# Tuning a minibinder against UPF0102 protein A2V86_12675

This site on the bacterial UPF0102 protein A2V86_12675 posed a mixed chemical problem. Leucines, a tyrosine and a tryptophan lay among lysines and acidic residues, beside exposed backbone. A binder had to cover the greasy parts without stranding the polar groups around them.

Nothing was assayed: every structure and every effect on binding was predicted by a model.

Target: MALRFLKKRGYHLIEKNYVCKLGEMDIIAREKDTLAFIEVKTRTSTFFGPPQLAVTSSKQRQLSKVALYYLKEKRLEDVKARFDVVAILLGQEGEEVELIRDAFDLNWP

Starting 84-residue minibinder: MKPETLTFREQVRKAFGANPDEWRSELRREIKEIMEEARRRGELDEEMIARLEILFRLVLILADDDYGEEVEEIEERIERLLRR

Co-folded model of the target and the binder:
């Protein structure tokens, strides 16, 4: 679970597996004064591209809609926000975890 | 790379403000499509309502000083479609 990894890096969990009518968000957490919308990607292969290639434009657009919906519902649109990715590579001898802060920008059709 | 993170409101303005006419047309088209589908079905389902709510919020964010009156008109039309 990425939550322990994030906690060690100063993140404080707010929501786990947030679901709304527009989609899902794996983790919503706070780091200092910033609200992080976090996608967790788990792979069992050694092929794992750059952070922006790990989240497709279609997924970025979906996550952008979910984040906007969350912020609207919580009236937090004036809080600093960003999109992060936690990449987990499951190898034969354990797991490697990488945090990509600010992995992609707001993406809209 | 940048130490300063923008608020979500600021991010919307940055992303959409570069091509305001294009985004204005895109948002209007999206709203129109949802309204037409709702009219055909005779109802708004919860997903359609959520889509309208975020589109309305985007219009409001983008309608700072320059779009306020148009946004109020659109807001009233959307509110009439949404159950409260």
């Amino acid at each position: 679970m990425a939550l322990r990894f994030l906690k060690k890096r100063g993140y404080h969990l707010i929501e786990k597996n947030y679901v709304c009518k527009l989609g899902e968000m794996d983790i919503i957490a706070r780091e200092k004064d910033t609200l992080a919308f976090i996608e967790v990607k788990t792979r069992t292969s050694t092929f794992f591209g750059p952070p922006q290639l790990a989240v497709t434009s279609s997924k970025q657009r979906q996550l952008s809609k979910v984040a906007l919906y969350y912020l609207k519902e919580k009236r937090l649109e004036d809080v600093k926000a960003r999109f992060d990715v936690v990449a987990i590579l499951l190898g034969q001898e354990g797991e490697e975890v990488e945090l990509i802060r600010d992995a992609f920008d707001l993406n809209w059709p | 790379m940048k130490p300063e993170t923008l608020t979500f409101r600021e991010q919307v303005r940055k992303a959409f403000g570069a091509n305001p006419d294009e985004w204005r047309s895109e948002l209007r088209r999206e709203i129109k499509e949802i309204m037409e589908e709702a009219r055909r079905r005779g109802e708004l389902d919860e997903e359609m309502i959520a889509r309208l709510e975020i589109l309305f919020r985007l219009v409001l964010i983008l309608a700072d000083d320059d779009y306020g009156e148009e946004v109020e008109e659109i807001e009233e039309r959307i509110e009439r479609l949404l159950r409260r």

A script chose the swaps, applying each step to the running best. Swaps always refer to the binder.

## 1. Q11Y

The model said Q11Y greatly weakened the interface. Gln11, in the binder's first helix, had hydrogen-bonded to the backbone of target Ala81. The variant could not be placed reliably, so I can only infer that a bulky ring fitted poorly where a slim amide had reached the backbone. It was dropped.

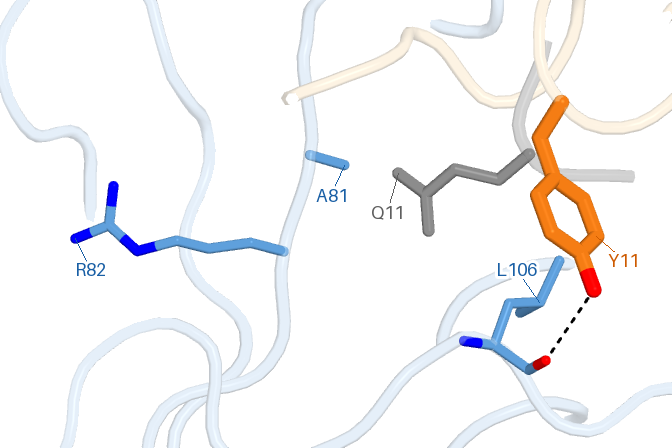
Q11Y near target Ala81, Arg82 and Leu106, with the old side chain gray, the new one orange and target residues blue. Each close-up shows one of several predicted models, with close polar atoms joined by dashes; some don't hold up in repeat predictions, and the text doesn't count them.

## 2. L6V, F8W, R9W, E47Q

In this binder, L6V, F8W, R9W and E47Q together sharply reduced predicted binding. Binder Leu6, in the N-terminal loop, had paired backbones with target Ala81. In the first helix, Phe8 had nestled against target Leu68, Leu71, Phe83 and Leu106, and Arg9 had salt-bridged target Glu77 and Asp78. Third-helix Glu47 only grazed the target. Crowding and lost charge pairing were both plausible, but no dependable complex emerged, and the set was discarded.

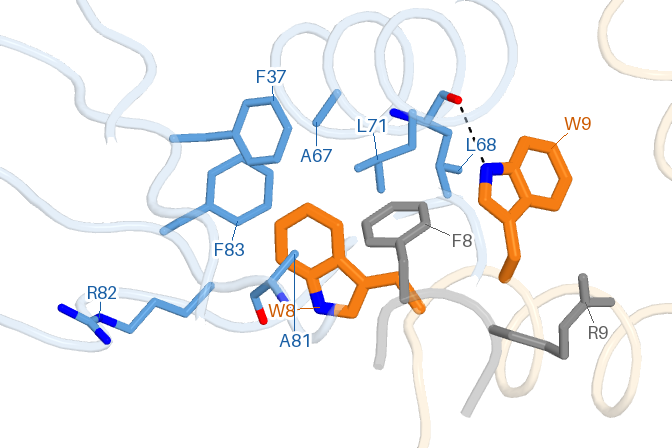
F8W and R9W with target Leu68, Leu71, Ala81 and Phe83.

## 3. E4M, Q11N, E26R, E46F

E4M, Q11N, E26R and E46F were likely, as a set, detrimental to binding. The binder's loop position 4 stayed clear of the target, Asn11 kept the bond to target Ala81, and second-helix Arg26 gained one to the backbone of target Pro109. In the third helix, Phe46 still touched target Lys21 but gave up glutamate's salt bridge. That loss may have contributed, though it was not isolated. None was kept.

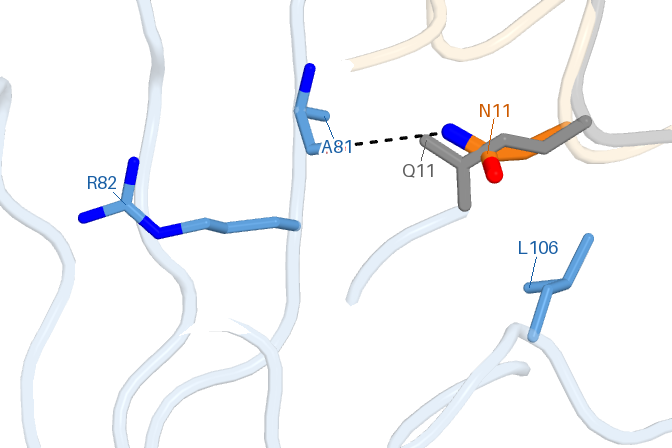
Q11N beside target Ala81, Arg82 and Leu106.

## 4. F8T, R9N, E53Q, L58M

Per the run, F8T, R9N, E53Q and L58M appeared to compromise predicted binding severely. They removed the binder's Phe8 ring and Arg9 charge, neutralized third-helix Glu53, the partner of target Lys72, and replaced Leu58, which had rested on target Leu68 and Trp108. The model found no convincing arrangement; presumably too much packing and charge pairing went at once. The starting design stayed.

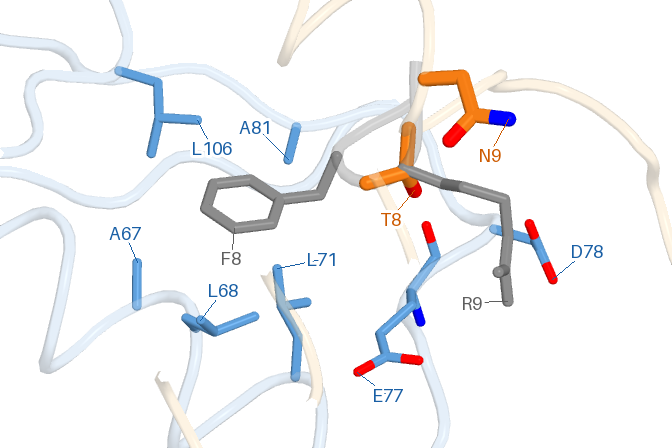
F8T and R9N, laid onto the earlier design's pose, near target Leu68, Leu71, Glu77 and Asp78.

## 5. F16V, E53Y, I54V, L58V

Introducing F16V, E53Y, I54V and L58V gave a decline in predicted binding. At the binder's first-helix position 16, valine no longer reached target Trp108. In the third helix, Val54 lost target Lys65, Val58 lost target Leu68, and Tyr53 traded the Lys72 salt bridge for packing on target Tyr69 and Lys72. The smaller side chains probably left the hydrophobic surface underfilled, and the set was dropped.

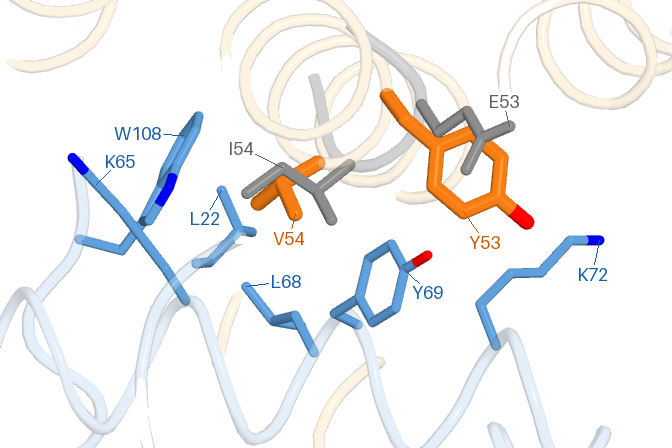
I54V and E53Y with target Lys65, Leu68, Tyr69, Lys72 and Trp108.

## 6. E53R

The model said E53R weakened the interface. Binder Arg53 still lay against target Lys72, but a salt bridge had become a meeting of positive charges. Repulsion in place of attraction was the natural reading, and glutamate stayed.

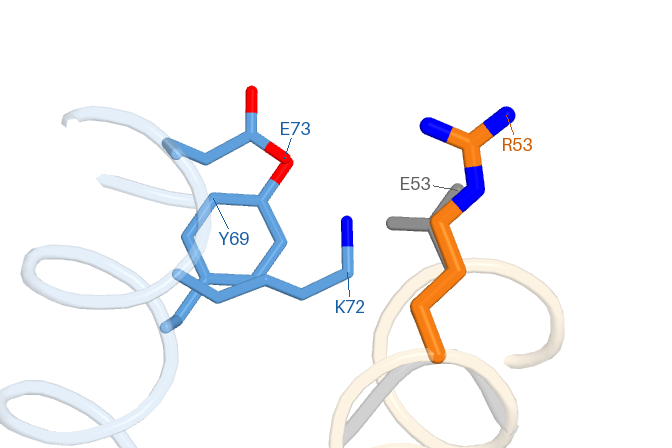
E53R beside target Tyr69, Lys72 and Glu73.

## 7. E46A, E53Y, R57K, L58I

In this binder, E46A, E53Y, R57K and L58I did not appreciably alter predicted binding. These third-helix swaps gave up salt bridges to target Lys21, Lys72 and Glu77, and put binder Lys57 near target Lys72. However, Tyr53 leaned on target Tyr69, Ile58 preserved leucine's contacts, and binder Glu30 gained a hydrogen bond to target Trp108. Packing may have compensated; those bridges did not seem indispensable. The running best was unchanged.

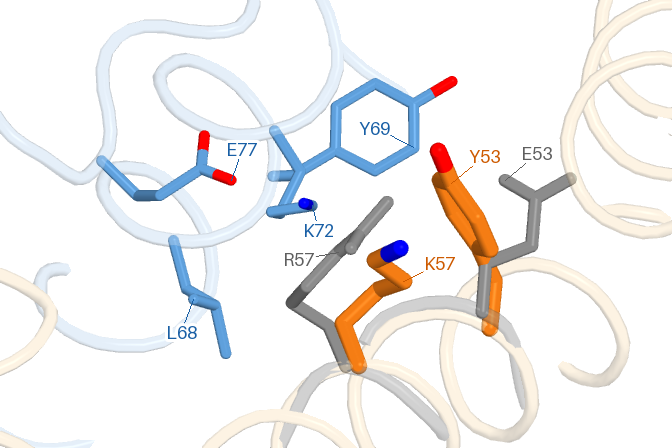
E53Y and R57K with target Leu68, Tyr69, Lys72 and Glu77.

## 8. V12I

V12I was likely neutral for binding, relative to the running best. This first-helix position touched target Leu106 with either side chain, so the extra carbon apparently found nothing new, while binder Arg9 lost its bridge to target Glu77. The swap was not adopted here.

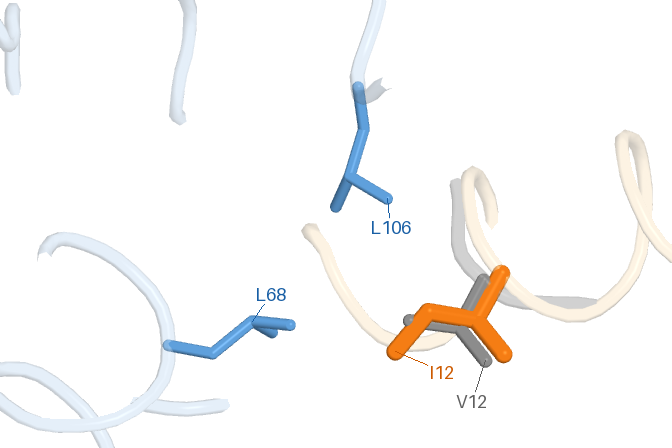
V12I near target Leu68 and Leu106.

## 9. E26V

Per the run, E26V appeared neutral for predicted binding. Neither glutamate nor valine at this second-helix position held a lasting contact with the target, which probably explained the indifference. Glu26 remained.

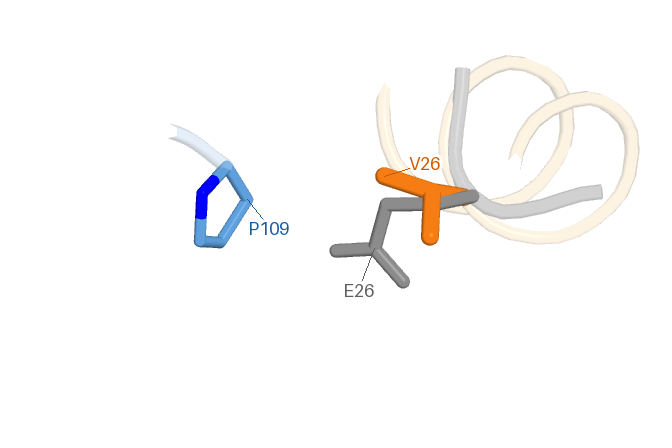
E26V near target Pro109.

## 10. K2R, F8I, V12I, R57W

Introducing K2R, F8I, V12I and R57W gave an improvement in predicted binding. Binder Trp57 exchanged arginine's salt bridge for broad packing across target Leu68, Leu71, Lys72 and Glu77. Ile8 kept target Leu68 and Leu71, let go of Phe83 and Leu106, and paired backbones with Val79. Ile12 shifted from target Leu106 to Leu68. In the binder's loop, Arg2 bridged target Glu31, though close to positive Arg82 and Arg101.

I read this as hydrophobic side chains regrouping around the target's leucines, but no swap could take sole credit. All four entered the running best.

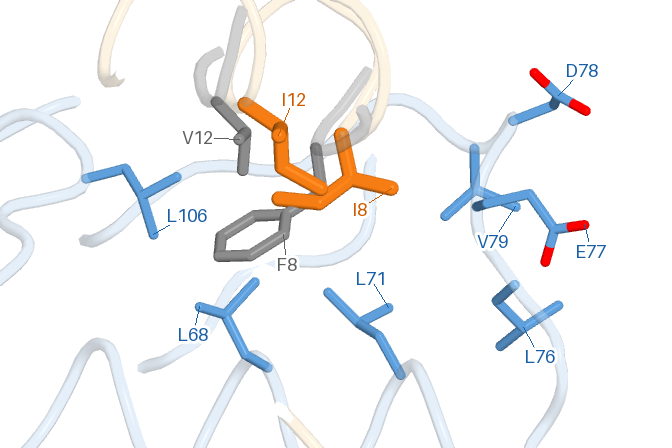
F8I and V12I with target Leu68, Leu71, Glu77, Val79 and Leu106.

## 11. I12V, R51E, I54V, W57A

The model said I12V, R51E, I54V and W57A greatly weakened the interface. Binder Ala57 kept only target Lys72, Val54 lost target Leu22 and Lys65, and Val12 returned to target Leu106. Third-helix Glu51 touched target Leu22, as arginine had. Stripping away hydrophobic bulk was the likeliest cause, although the swaps could not be separated. The set was rejected.

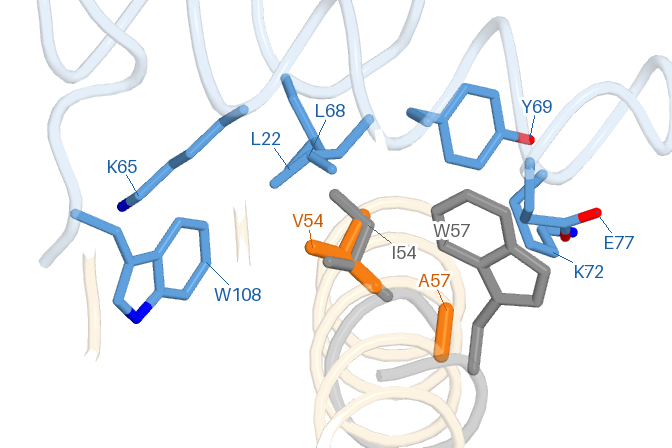
I54V and W57A with target Leu22, Lys65, Leu68, Lys72 and Glu77.

## 12. E46R, E53Q, L55D, W57E

In this binder, E46R, E53Q, L55D and W57E drastically reduced predicted binding. No trustworthy complex was obtained, so I reasoned from the earlier contacts. The swaps put arginine where the binder had paired with target Lys21, removed the charge facing target Lys72, and placed acids where binder Leu55 had covered target Trp108 and Trp57 the target's leucines. Burying carboxylates there would be costly. None was kept.

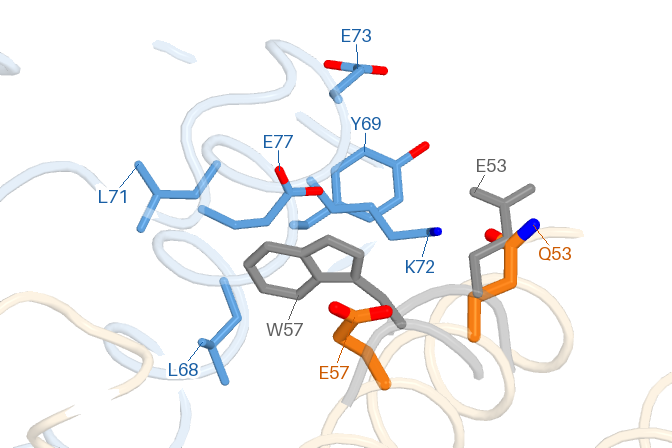
W57E and E53Q near target Leu68, Leu71, Lys72 and Glu77.

## 13. R2F

R2F was likely neutral for binding. Binder Phe2 made no persistent contact, shedding both the bridge to target Glu31 and the proximity to target Arg82 and Arg101. Those effects may have cancelled, or this loop position may have mattered little. Arg2 stayed.

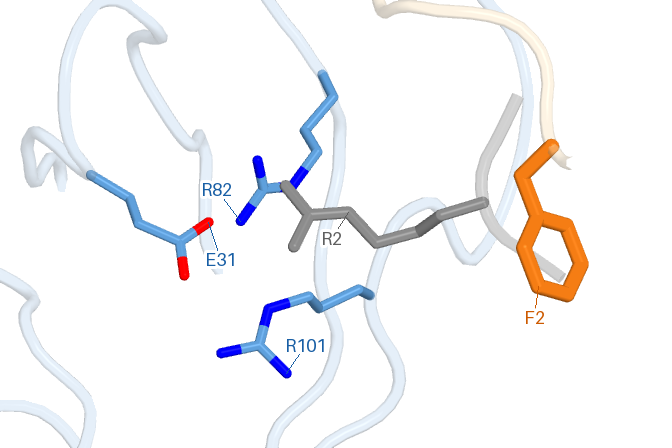
R2F near target Glu31, Arg82 and Arg101.

## 14. R51E

Per the run, R51E appeared to boost predicted binding. Binder Glu51 kept arginine's contact with target Leu22 and added packing and a salt bridge with target Lys65. The matched charge probably outweighed some packing lost nearby. This swap had also been present in step 11, without that bridge, so the decline there more likely came from its companions. It joined the running best.

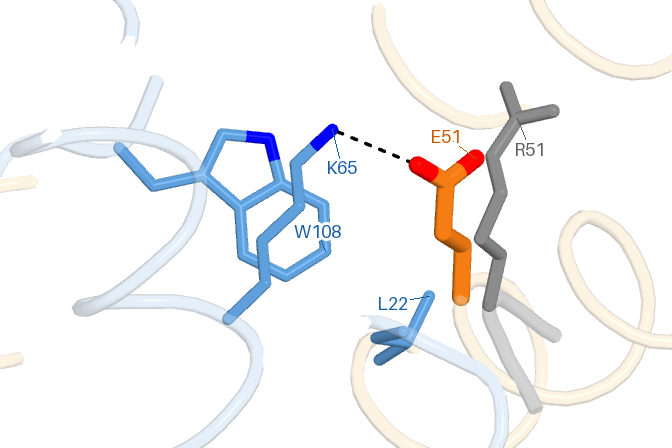
R51E with target Leu22, Lys65 and Trp108.

## 15. I54V

Introducing I54V gave a decline in predicted binding. Binder Val54 kept target Leu68, Tyr69 and Trp108 but exchanged Lys65 for Lys72. Farther off, binder Arg9 lost its hold on target Glu77, and Ile12 left target Leu68. Removing one carbon seemed to unsettle the wider fit, consistent with steps 5 and 11. Ile54 stayed.

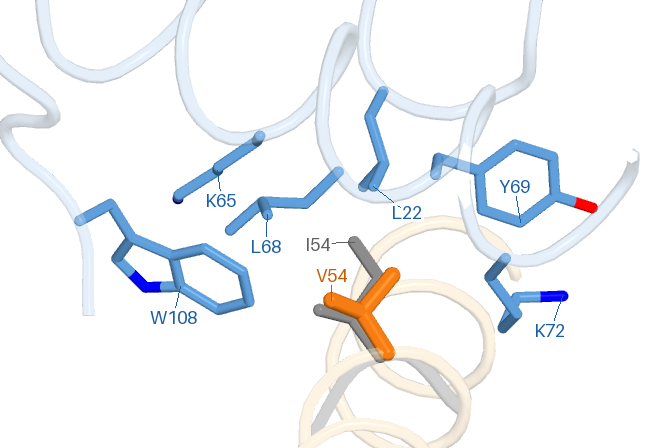
I54V among target Lys65, Leu68, Tyr69, Lys72 and Trp108.

## 16. I49R

The model said I49R strengthened the interface. Neither side chain at this third-helix position engaged the target steadily, and the contacts did not explain the gain. Arginine may simply have suited the binder's own surface better. It was carried forward.

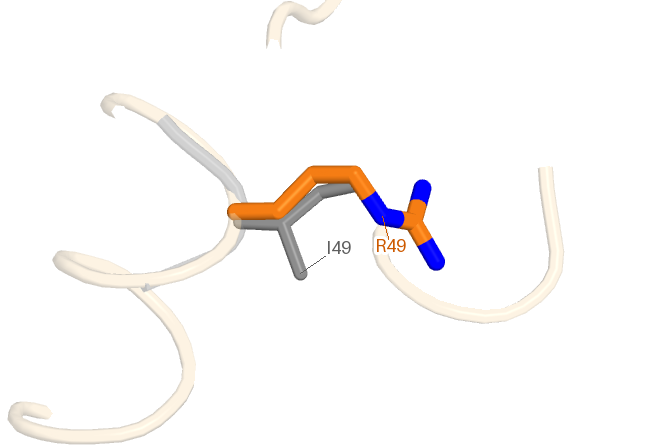
I49R, with no target residue close enough to draw.

## The overall best design

The step 16 design was predicted to be far better than the start, with a confidently modelled interface. It carried K2R, F8I, V12I, I49R, R51E and R57W.

Final sequence: MRPETLTIREQIRKAFGANPDEWRSELRREIKEIMEEARRRGELDEEMRAELEILFWLVLILADDDYGEEVEEIEERIERLLRR

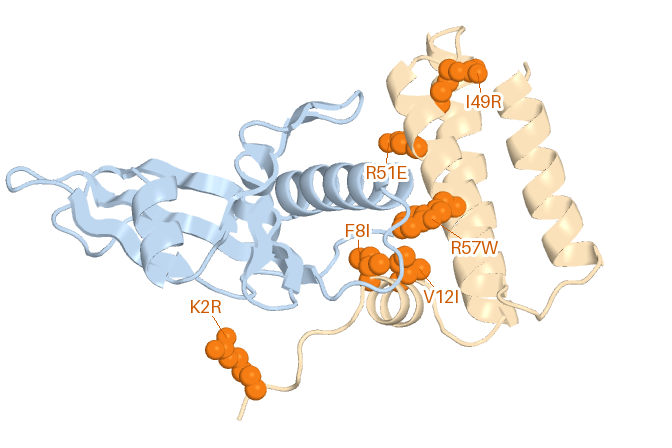
The final complex, target pale blue and binder pale orange, with side chains that differ from the start as orange spheres.

## What this target wants

The predictions favored full hydrophobic coverage of target Leu68, Leu71, Tyr69 and Trp108. Binder Ile54 had the clearest support, since every variant with valine there fared worse. Ile8, Ile12 and Trp57 were favored as a group, while Phe16 and Leu55 covered target Trp108.

Around that core, they favored binder acids facing target lysines: Glu51 at Lys65, Glu53 at Lys72 and, less certainly, Glu46 at Lys21. Binder Arg9 paired with target Asp78. Binder residues 6, 8 and 9 hydrogen-bonded through their backbones to the target's Glu77–Ala81 stretch, which a slim amide at position 11 also reached. Positions 2 and 26 tolerated the single swaps tried, and arginine at 49 was favored for no evident reason.

The predictions argued against tyrosine at binder position 11, arginine at 53 and valine at 54. From combined swaps only, they also cautioned against shrinking the hydrophobic core, putting acids into it, or replacing positions 8 and 9 together with very bulky or small polar side chains.